The starting design is a nanobody that sits against two helical stretches and a loop of its target, a DUF6966 domain-containing protein from Paraburkholderia.

Target sequence: MPSEIDALAQMLDQAEALLRSYGQVRCAEWLTKDARLIRSLDGYGLEHLLSAYGGMGSLNDVVLQRSNGGAGVLLDVCDKGLFDKLRSEIYDLARGLRTGKSK

Starting nanobody: QVQLVESGGGSVQAGGSLRLSCAASGNIRSFDQMGWFRQGPGKEREGVASIDPDSGSTYYTDSVKGRFTISQDNAKNTIYLQMNSLKPEDTAMYFCAGYKLLPEVTSSRVYKPYWGRGTQVTVSS

The predicted pose of the binder on its target:
């Protein structure tokens, strides 16, 4: 349980940093709030986080893409893959913690 | 430290095919993402294709979709890039990369990248 909370918070920090590097500030701030709530063991954090996976403008709609003005285009396929991995693992772990299932 | 070694580059005429290999000195499942990048003369390095070694999920830049396929062989700790319908625009030095997410993120760094030395692909018209 504590190690799963730490792992979730770590993945949220990683996802937040990727989002910020691509200018996705609104989504990044969402994850910042959730990481804080989860570290404080506030159960609302899991519900708020999981709500980010639905609807228009959700985490599932985010596309990591940079303008052609720099090397960011060079890295986007791997950053897309890293973000998709984080997005999926965050969802699975958060869902498991909410239902009492791990993994 | 894991090392990545590319092979399979060469010269081919437009319309031809090549298969690149990237052999890792360690377990490729230790990477959170692996991929292929390329750098043409006087151009910046660009991402071509990537794969998540755990899930097998793949990603491609638009210019290669339908022509290139990334794959893995976990037993050989190797990823591949099958390049079909090659065009002169595909001429570049091709690099293998692996990325490990950092457990503690800093403002400037989310992952540690590992790079191969590259293999040349030349496509003549």
């Amino acid at each position: 349980m504590p190690s799963e909370i730490d792992a979730l918070a770590q993945m949220l920090d990683q996802a937040e940093a990727l989002l910020r590097s691509y200018g996705q500030v609104r989504c990044a701030e969402w994850l910042t709030k959730d990481a804080r709530l989860i570290r404080s063991l506030d159960g609302y954090g899991l519900e708020h986080l999981l709500s980010a996976y639905g609807g228009m403008g959700s985490l599932n709609d985010v596309v990591l893409q940079r303008s052609n003005g720099g090397a960011g285009v060079l890295l986007d396929v791997c950053d897309k893959g890293l973000f998709d991995k984080l997005r999926s693992e965050i969802y699975d772990l958060a869902r498991g913690l909410r239902t009492g299932k791990s993994k | 430290q894991v090392q990545l070694v590319e092979s399979g580059g060469g010269s081919v005429q437009a319309g031809g095919s090549l298969r690149l290999s990237c052999a890792a000195s360690g377990n490729i499942r230790s990477f959170d993402q692996m991929g292929w990048f390329r750098q043409g003369p006087g151009k910046e390095r660009e991402g071509v294709a990537s794969i998540d070694p755990d899930s097998g999920s793949t990603y491609y830049t638009d210019s290669v979709k339908g022509r290139f396929t990334i794959s893995q062989d976990n037993a050989k700790n190797t990823i591949y890039l099958q390049m079909n319908s090659l065009k002169p625009e595909d001429t570049a030095m091709y690099f293998c990369a692996g990325y490990k997410l950092l457990p503690e993120v800093t403002s400037s760094r989310v992952y540690k990248p590992y790079w191969g030395r590259g293999t040349q692909v030349t496509v003549s018209s």

Residues are numbered sequentially along each chain, not by an antibody scheme. Every structure and binding effect here is a computational prediction, with no experiment behind it.

The binder's Gln33, Ser50, Tyr59, Tyr99 and Tyr111 gather around the target helix that runs from Val77 to Leu86, while its Asp52 and Asp54 form salt bridges with that helix's Lys85. CDR3 also reaches the target's other stretch, from Asp13 to Leu18. Framework residues Phe37 and Arg45 lie against the target's loop at Leu74. Each variant is built on and compared with the incumbent, the best design so far.

## Positions 99 and 110

What happens when CDR3 takes Y99L and V110I together?

The variant is predicted to bind far worse, and the starting design stays. Tyr99 had rested on the target's Cys78 and Leu82, and Val110 on its Gln14, Ala17 and Leu18. No reliable pose emerges for the variant, so its contacts are unknown, and this pair alone cannot show which substitution is responsible.

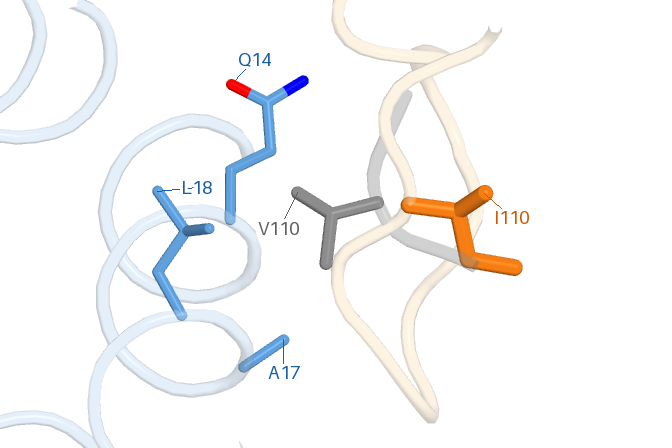
V110I laid onto the earlier pose beside the target's Gln14, Ala17 and Leu18, with the old side chain gray, the new one orange and target residues blue. These views use one predicted model apiece and draw its polar contacts as dashes; only those that persist from model to model count as bonds in the text.

## Position 99 alone

How does Y99L fare by itself?

It scores far below the incumbent and is dropped. Again the model cannot place the binder with confidence, so this substitution suffices for the loss and the effect of V110I stays unknown. Leucine is hydrophobic, like the target's Cys78 and Leu82, but its forked end may fit there less well than a flat ring.

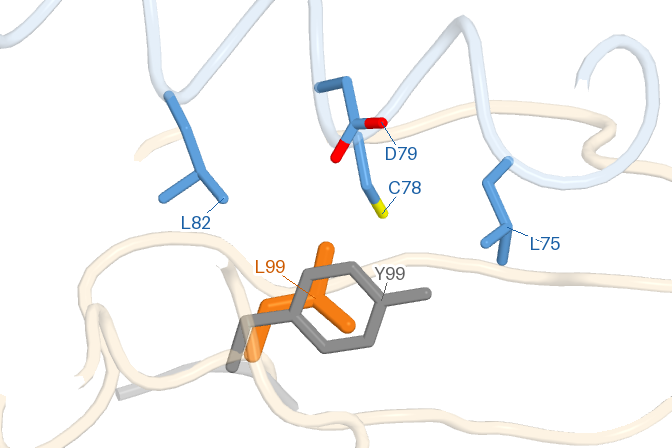
Y99L laid onto the earlier pose near the target's Leu75, Cys78, Asp79 and Leu82.

## Positions 34 and 54

What do M34V in CDR1 and D54Q in CDR2 do?

They leave predicted binding about the same and are not kept. Met34 only grazed the target's Cys78, and Val34 has no lasting contact. Neutral Gln54 replaces Asp54's salt bridge to the target's Lys85 with a hydrogen bond, suggesting that this charge is dispensable. CDR3 meanwhile gains contact with Lys85 and gives up some with the target's Gln14 and Ala17.

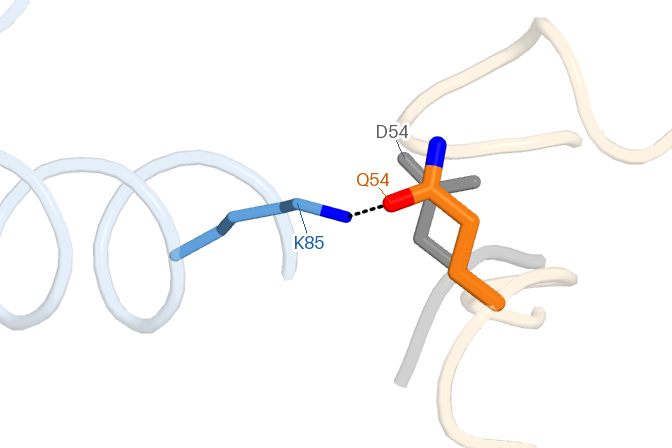
D54Q beside the target's Lys85.

## Positions 33 and 99

What comes of pairing Q33F in CDR1 with Y99V?

The pair is predicted to stabilize the complex, and this variant becomes the incumbent. Phe33 covers the target's Cys78, Gly81 and Leu82, as Gln33 did, and extends to Lys85. The smaller Val99 keeps Cys78 but lets go of Leu82. The pose shifts, bringing the binder's Arg109 against the target's Leu18 and into a hydrogen bond with its Ser21.

A ring gained at one position may complement a ring lost at the other, though neither substitution can be credited alone. Since valine is accepted at 99, being smaller than tyrosine seems not to be leucine's problem.

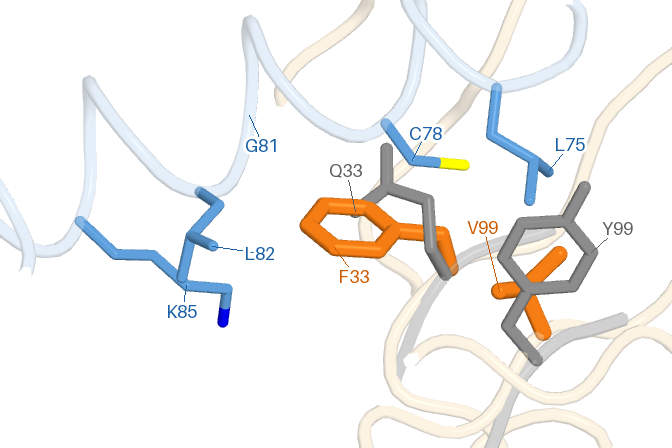
Q33F and Y99V, with the old binder laid onto the new pose, near the target's Leu75, Cys78, Gly81, Leu82 and Lys85.

## Positions 59 and 106

How does the model treat Y59S in CDR2 with T106I in CDR3?

It finds the variant far less likely to bind, so both are discarded. Tyr59 lay across the target's Lys80, Gly81 and Asp84 and hydrogen-bonded to Asp84. Ser59 still meets Lys80 and bonds to the backbone of Gly81, but loses Asp84. Ile106, like the threonine before it, only brushes the target.

A new salt bridge from the binder's Asp62 to Lys80 does not make up the difference. Losing the ring is the likelier cause, since glycine leaves an open patch on a helix that an aromatic side chain can cover.

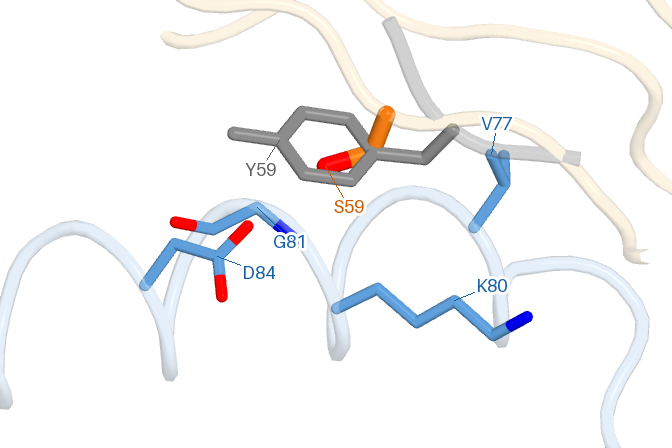
Y59S near the target's Val77, Lys80, Gly81 and Asp84.

## Positions 33 and 104

Where does F33M, together with E104Q in CDR3, leave the design?

The variant scores above the incumbent and replaces it. Met33 retains the target's Cys78, Gly81 and Leu82 but not Lys85. The pose shifts again: the backbone of the binder's Asp32 hydrogen-bonds to Lys85, and its Phe37 and Ser50 regain Cys78 as Val99 leaves it.

Flexible methionine may let these neighbors settle. Position 104 has no steady contact before or after, yet removing its charge could still matter, so the credit cannot be divided.

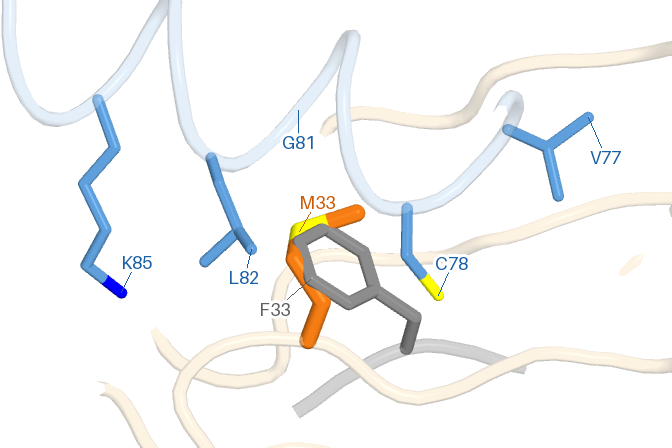
F33M near the target's Val77, Cys78, Gly81, Leu82 and Lys85.

## Isoleucine at 33

Does M33I make a difference?

It scores about level with the incumbent, and Met33 stays. Ile33 meets the same target residues, Cys78, Gly81 and Leu82, while the binder's Asp32 trades its hydrogen bond to Lys85 for simple contact. The site apparently accepts either a flexible or a branched hydrophobic side chain.

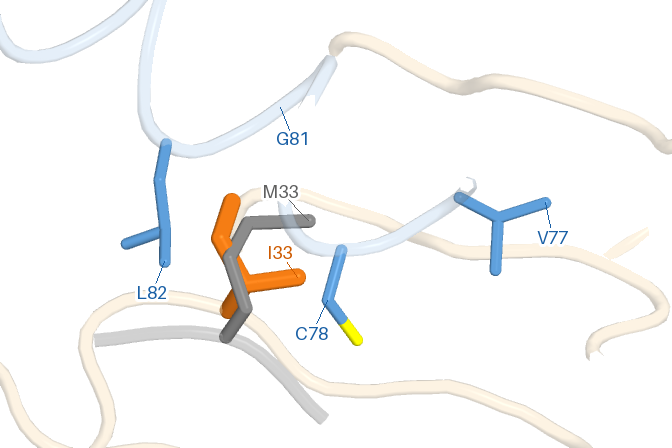
M33I near the target's Val77, Cys78, Gly81 and Leu82.

## Position 52

What is the effect of D52Q in CDR2?

Predicted binding is essentially unchanged, and Asp52 is retained. Its salt bridge to the target's Lys85 becomes plain contact with Gln52, and the binder's Asp32 loses its bond to that lysine. Salt bridges near solvent often contribute little because water competes for both charges, which may be the case here.

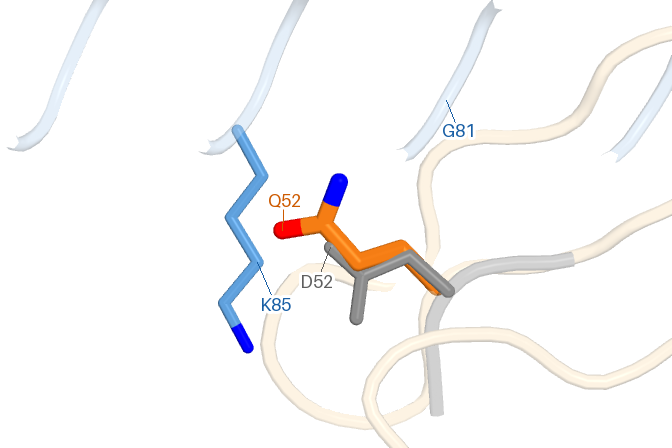
D52Q beside the target's Gly81 and Lys85.

## Positions 32 and 50

What follows from D32G in CDR1 and S50N in CDR2?

The variant is predicted to bind far worse and is set aside. It has no dependable pose. In the incumbent, Asp32's backbone bonds to the target's Lys85, while Ser50 nestles against its Val77 and Cys78 and hydrogen-bonds to the Val77 backbone. Asparagine may crowd that close approach, or glycine may loosen CDR1; the two effects cannot be separated.

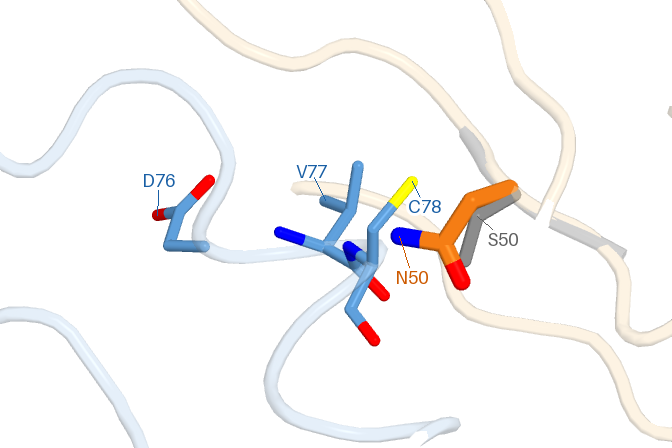
S50N laid onto the earlier pose near the target's Asp76, Val77 and Cys78.

## Positions 101 and 102

How do L101I and L102I play out in CDR3?

Together they are predicted to destabilize the complex greatly, and neither is kept. Leu101 spanned the target's Gln14, Leu82 and Leu86, whereas Ile101 misses Leu86. The backbone hydrogen bond from position 102 to Gln14 fades to a light touch. Isoleucine branches closer to the backbone than leucine, which may both shorten its reach and alter the loop's shape.

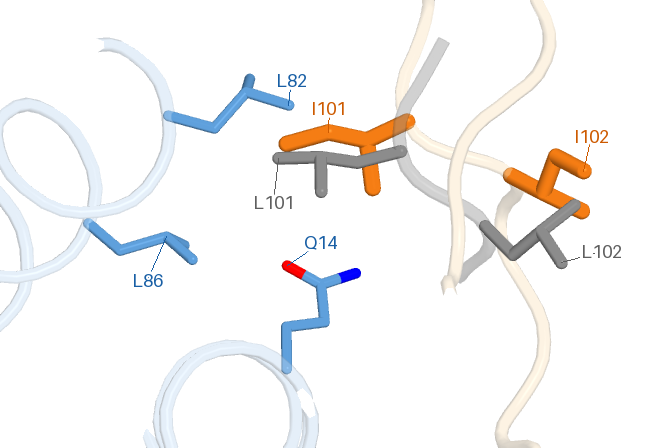
L101I and L102I near the target's Gln14, Leu82 and Leu86.

## Asparagine at 33

What does the model make of M33N?

This variant is predicted to bind better, and it takes over as the incumbent. Small, polar Asn33 keeps the target's Cys78 and Leu82 but no longer reaches Gly81. The binder also loses Asp32's hydrogen bond and Asp52's salt bridge to the target's Lys85. The contacts do not explain the gain, though it shows that the model does not require a hydrophobic residue here.

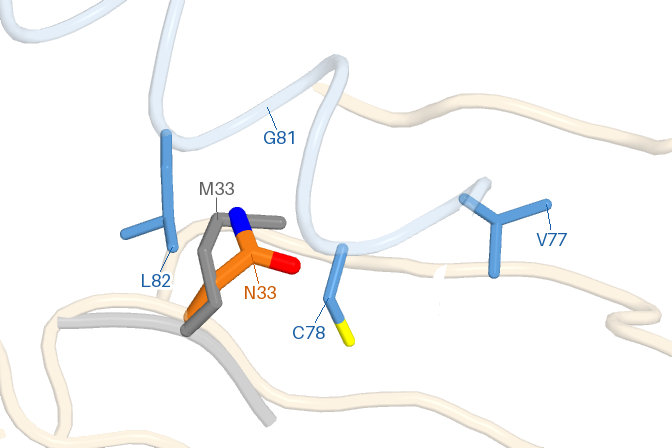
M33N near the target's Val77, Cys78, Gly81 and Leu82.

## Position 29

Does R29S in CDR1 matter?

The variant scores much like the incumbent, which keeps Arg29. Neither arginine nor serine holds a steady contact with the target, so this position's size and charge seem to count for little.

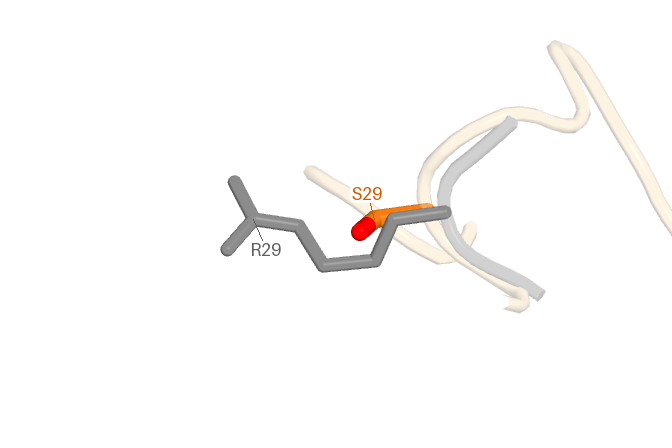
R29S, with no target residue close enough to be drawn.

## Positions 99 and 107

What happens with V99L and S107R in CDR3?

By the model, the variant is much less likely to bind, and it is dropped. Val99 had rested on the target's Leu82, and Ser107 had no stable contact. The variant yields no trustworthy pose, echoing Y99L and pointing toward Leu99, although Arg107 could contribute.

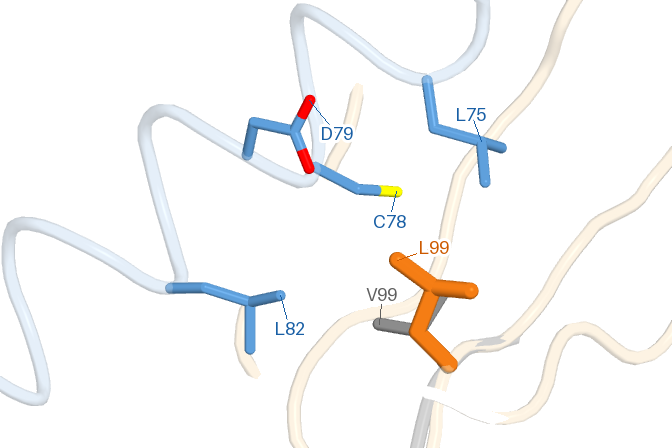
V99L laid onto the earlier pose near the target's Leu75, Cys78, Asp79 and Leu82.

## Positions 99 and 102

And when V99L comes with L102H?

It scores far below the incumbent, so neither substitution carries forward. With no convincing pose, the fate of Val99's contact with the target's Leu82 and of Leu102's backbone bond to its Gln14 is unknown. Leu99 is the recurring suspect, so little can be concluded about histidine.

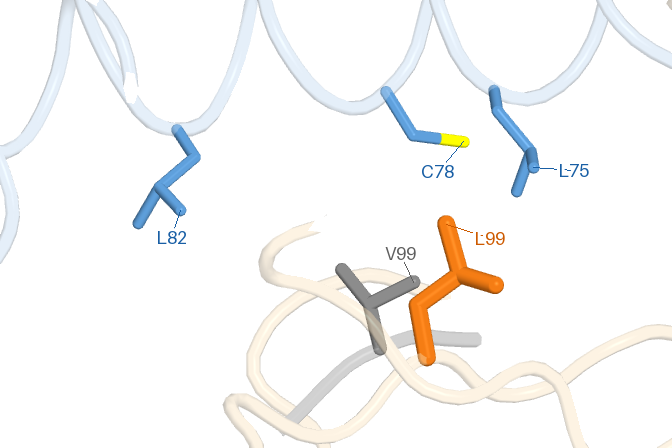
V99L near the target's Leu75, Cys78 and Leu82.

## Positions 99 and 113

How does V99L fare alongside P113V, also in CDR3?

Predicted binding is far worse, and the incumbent stands. The binder adopts a different pose, with Leu99 against the target's Val73, Leu74 and Val77 instead of Leu82. Pro113 had skimmed the target's Leu75, while Val113 rests on Leu74. The move suggests that leucine fits the original site poorly, though removing proline may also free the loop.

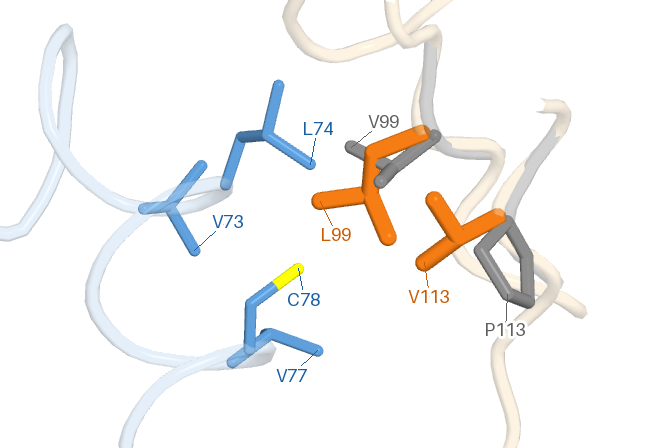
V99L and P113V, with the old binder laid onto the new pose, near the target's Val73, Leu74, Val77 and Cys78.

## Leucine at 33

What does N33L do?

It is predicted to destabilize the complex severely, so Asn33 remains. Leu33 touches the target's Cys78, Gly81 and Leu82, and the binder's Asp52 recovers its salt bridge to Lys85. However, the binder's Ser50 loses Cys78 and its Val99 loses Leu82. Leucine may displace these neighbors, but methionine and isoleucine met the same target residues, so hydrophobicity or bulk alone is an unlikely explanation.

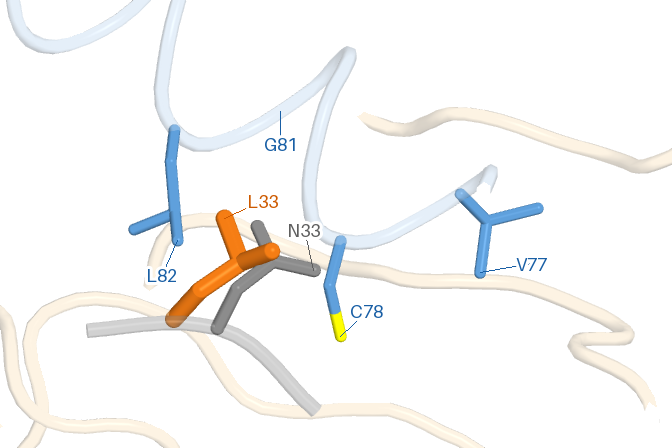
N33L near the target's Val77, Cys78, Gly81 and Leu82.

## What the target favors

The best design overall carries Q33N, Y99V and E104Q. It is predicted to bind far better than the start, with moderate confidence in the modelled interface.

Final nanobody: QVQLVESGGGSVQAGGSLRLSCAASGNIRSFDNMGWFRQGPGKEREGVASIDPDSGSTYYTDSVKGRFTISQDNAKNTIYLQMNSLKPEDTAMYFCAGVKLLPQVTSSRVYKPYWGRGTQVTVSS

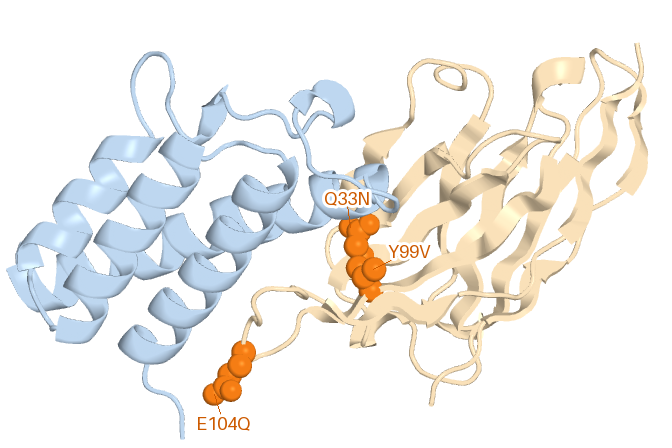
The whole final complex, with the target pale blue, the binder pale orange and side chains that differ from the start as orange spheres.

The predictions favor a close fit around the target's Cys78 and Leu82, with small, polar asparagine at binder position 33 and compact valine at 99. They disfavor leucine at either position.

On evidence from paired substitutions, they also favor keeping a small Ser50 bonded to the target's Val77 backbone, an aromatic Tyr59 across Gly81 and Asp84, and Leu101 and Leu102 reaching Leu86 and Gln14. The binder's Phe37 and Tyr111 add packing near the target's Leu75, and Tyr111 bonds to Asp79, though neither was varied.

Charge near the target's Lys85 appears negotiable: the binder's Asp32 forms a salt bridge there in the final model, but neutralizing position 52 or 54 changes little. Overall, the predictions favor side chains of the right shape over extra salt bridges or added hydrophobic bulk.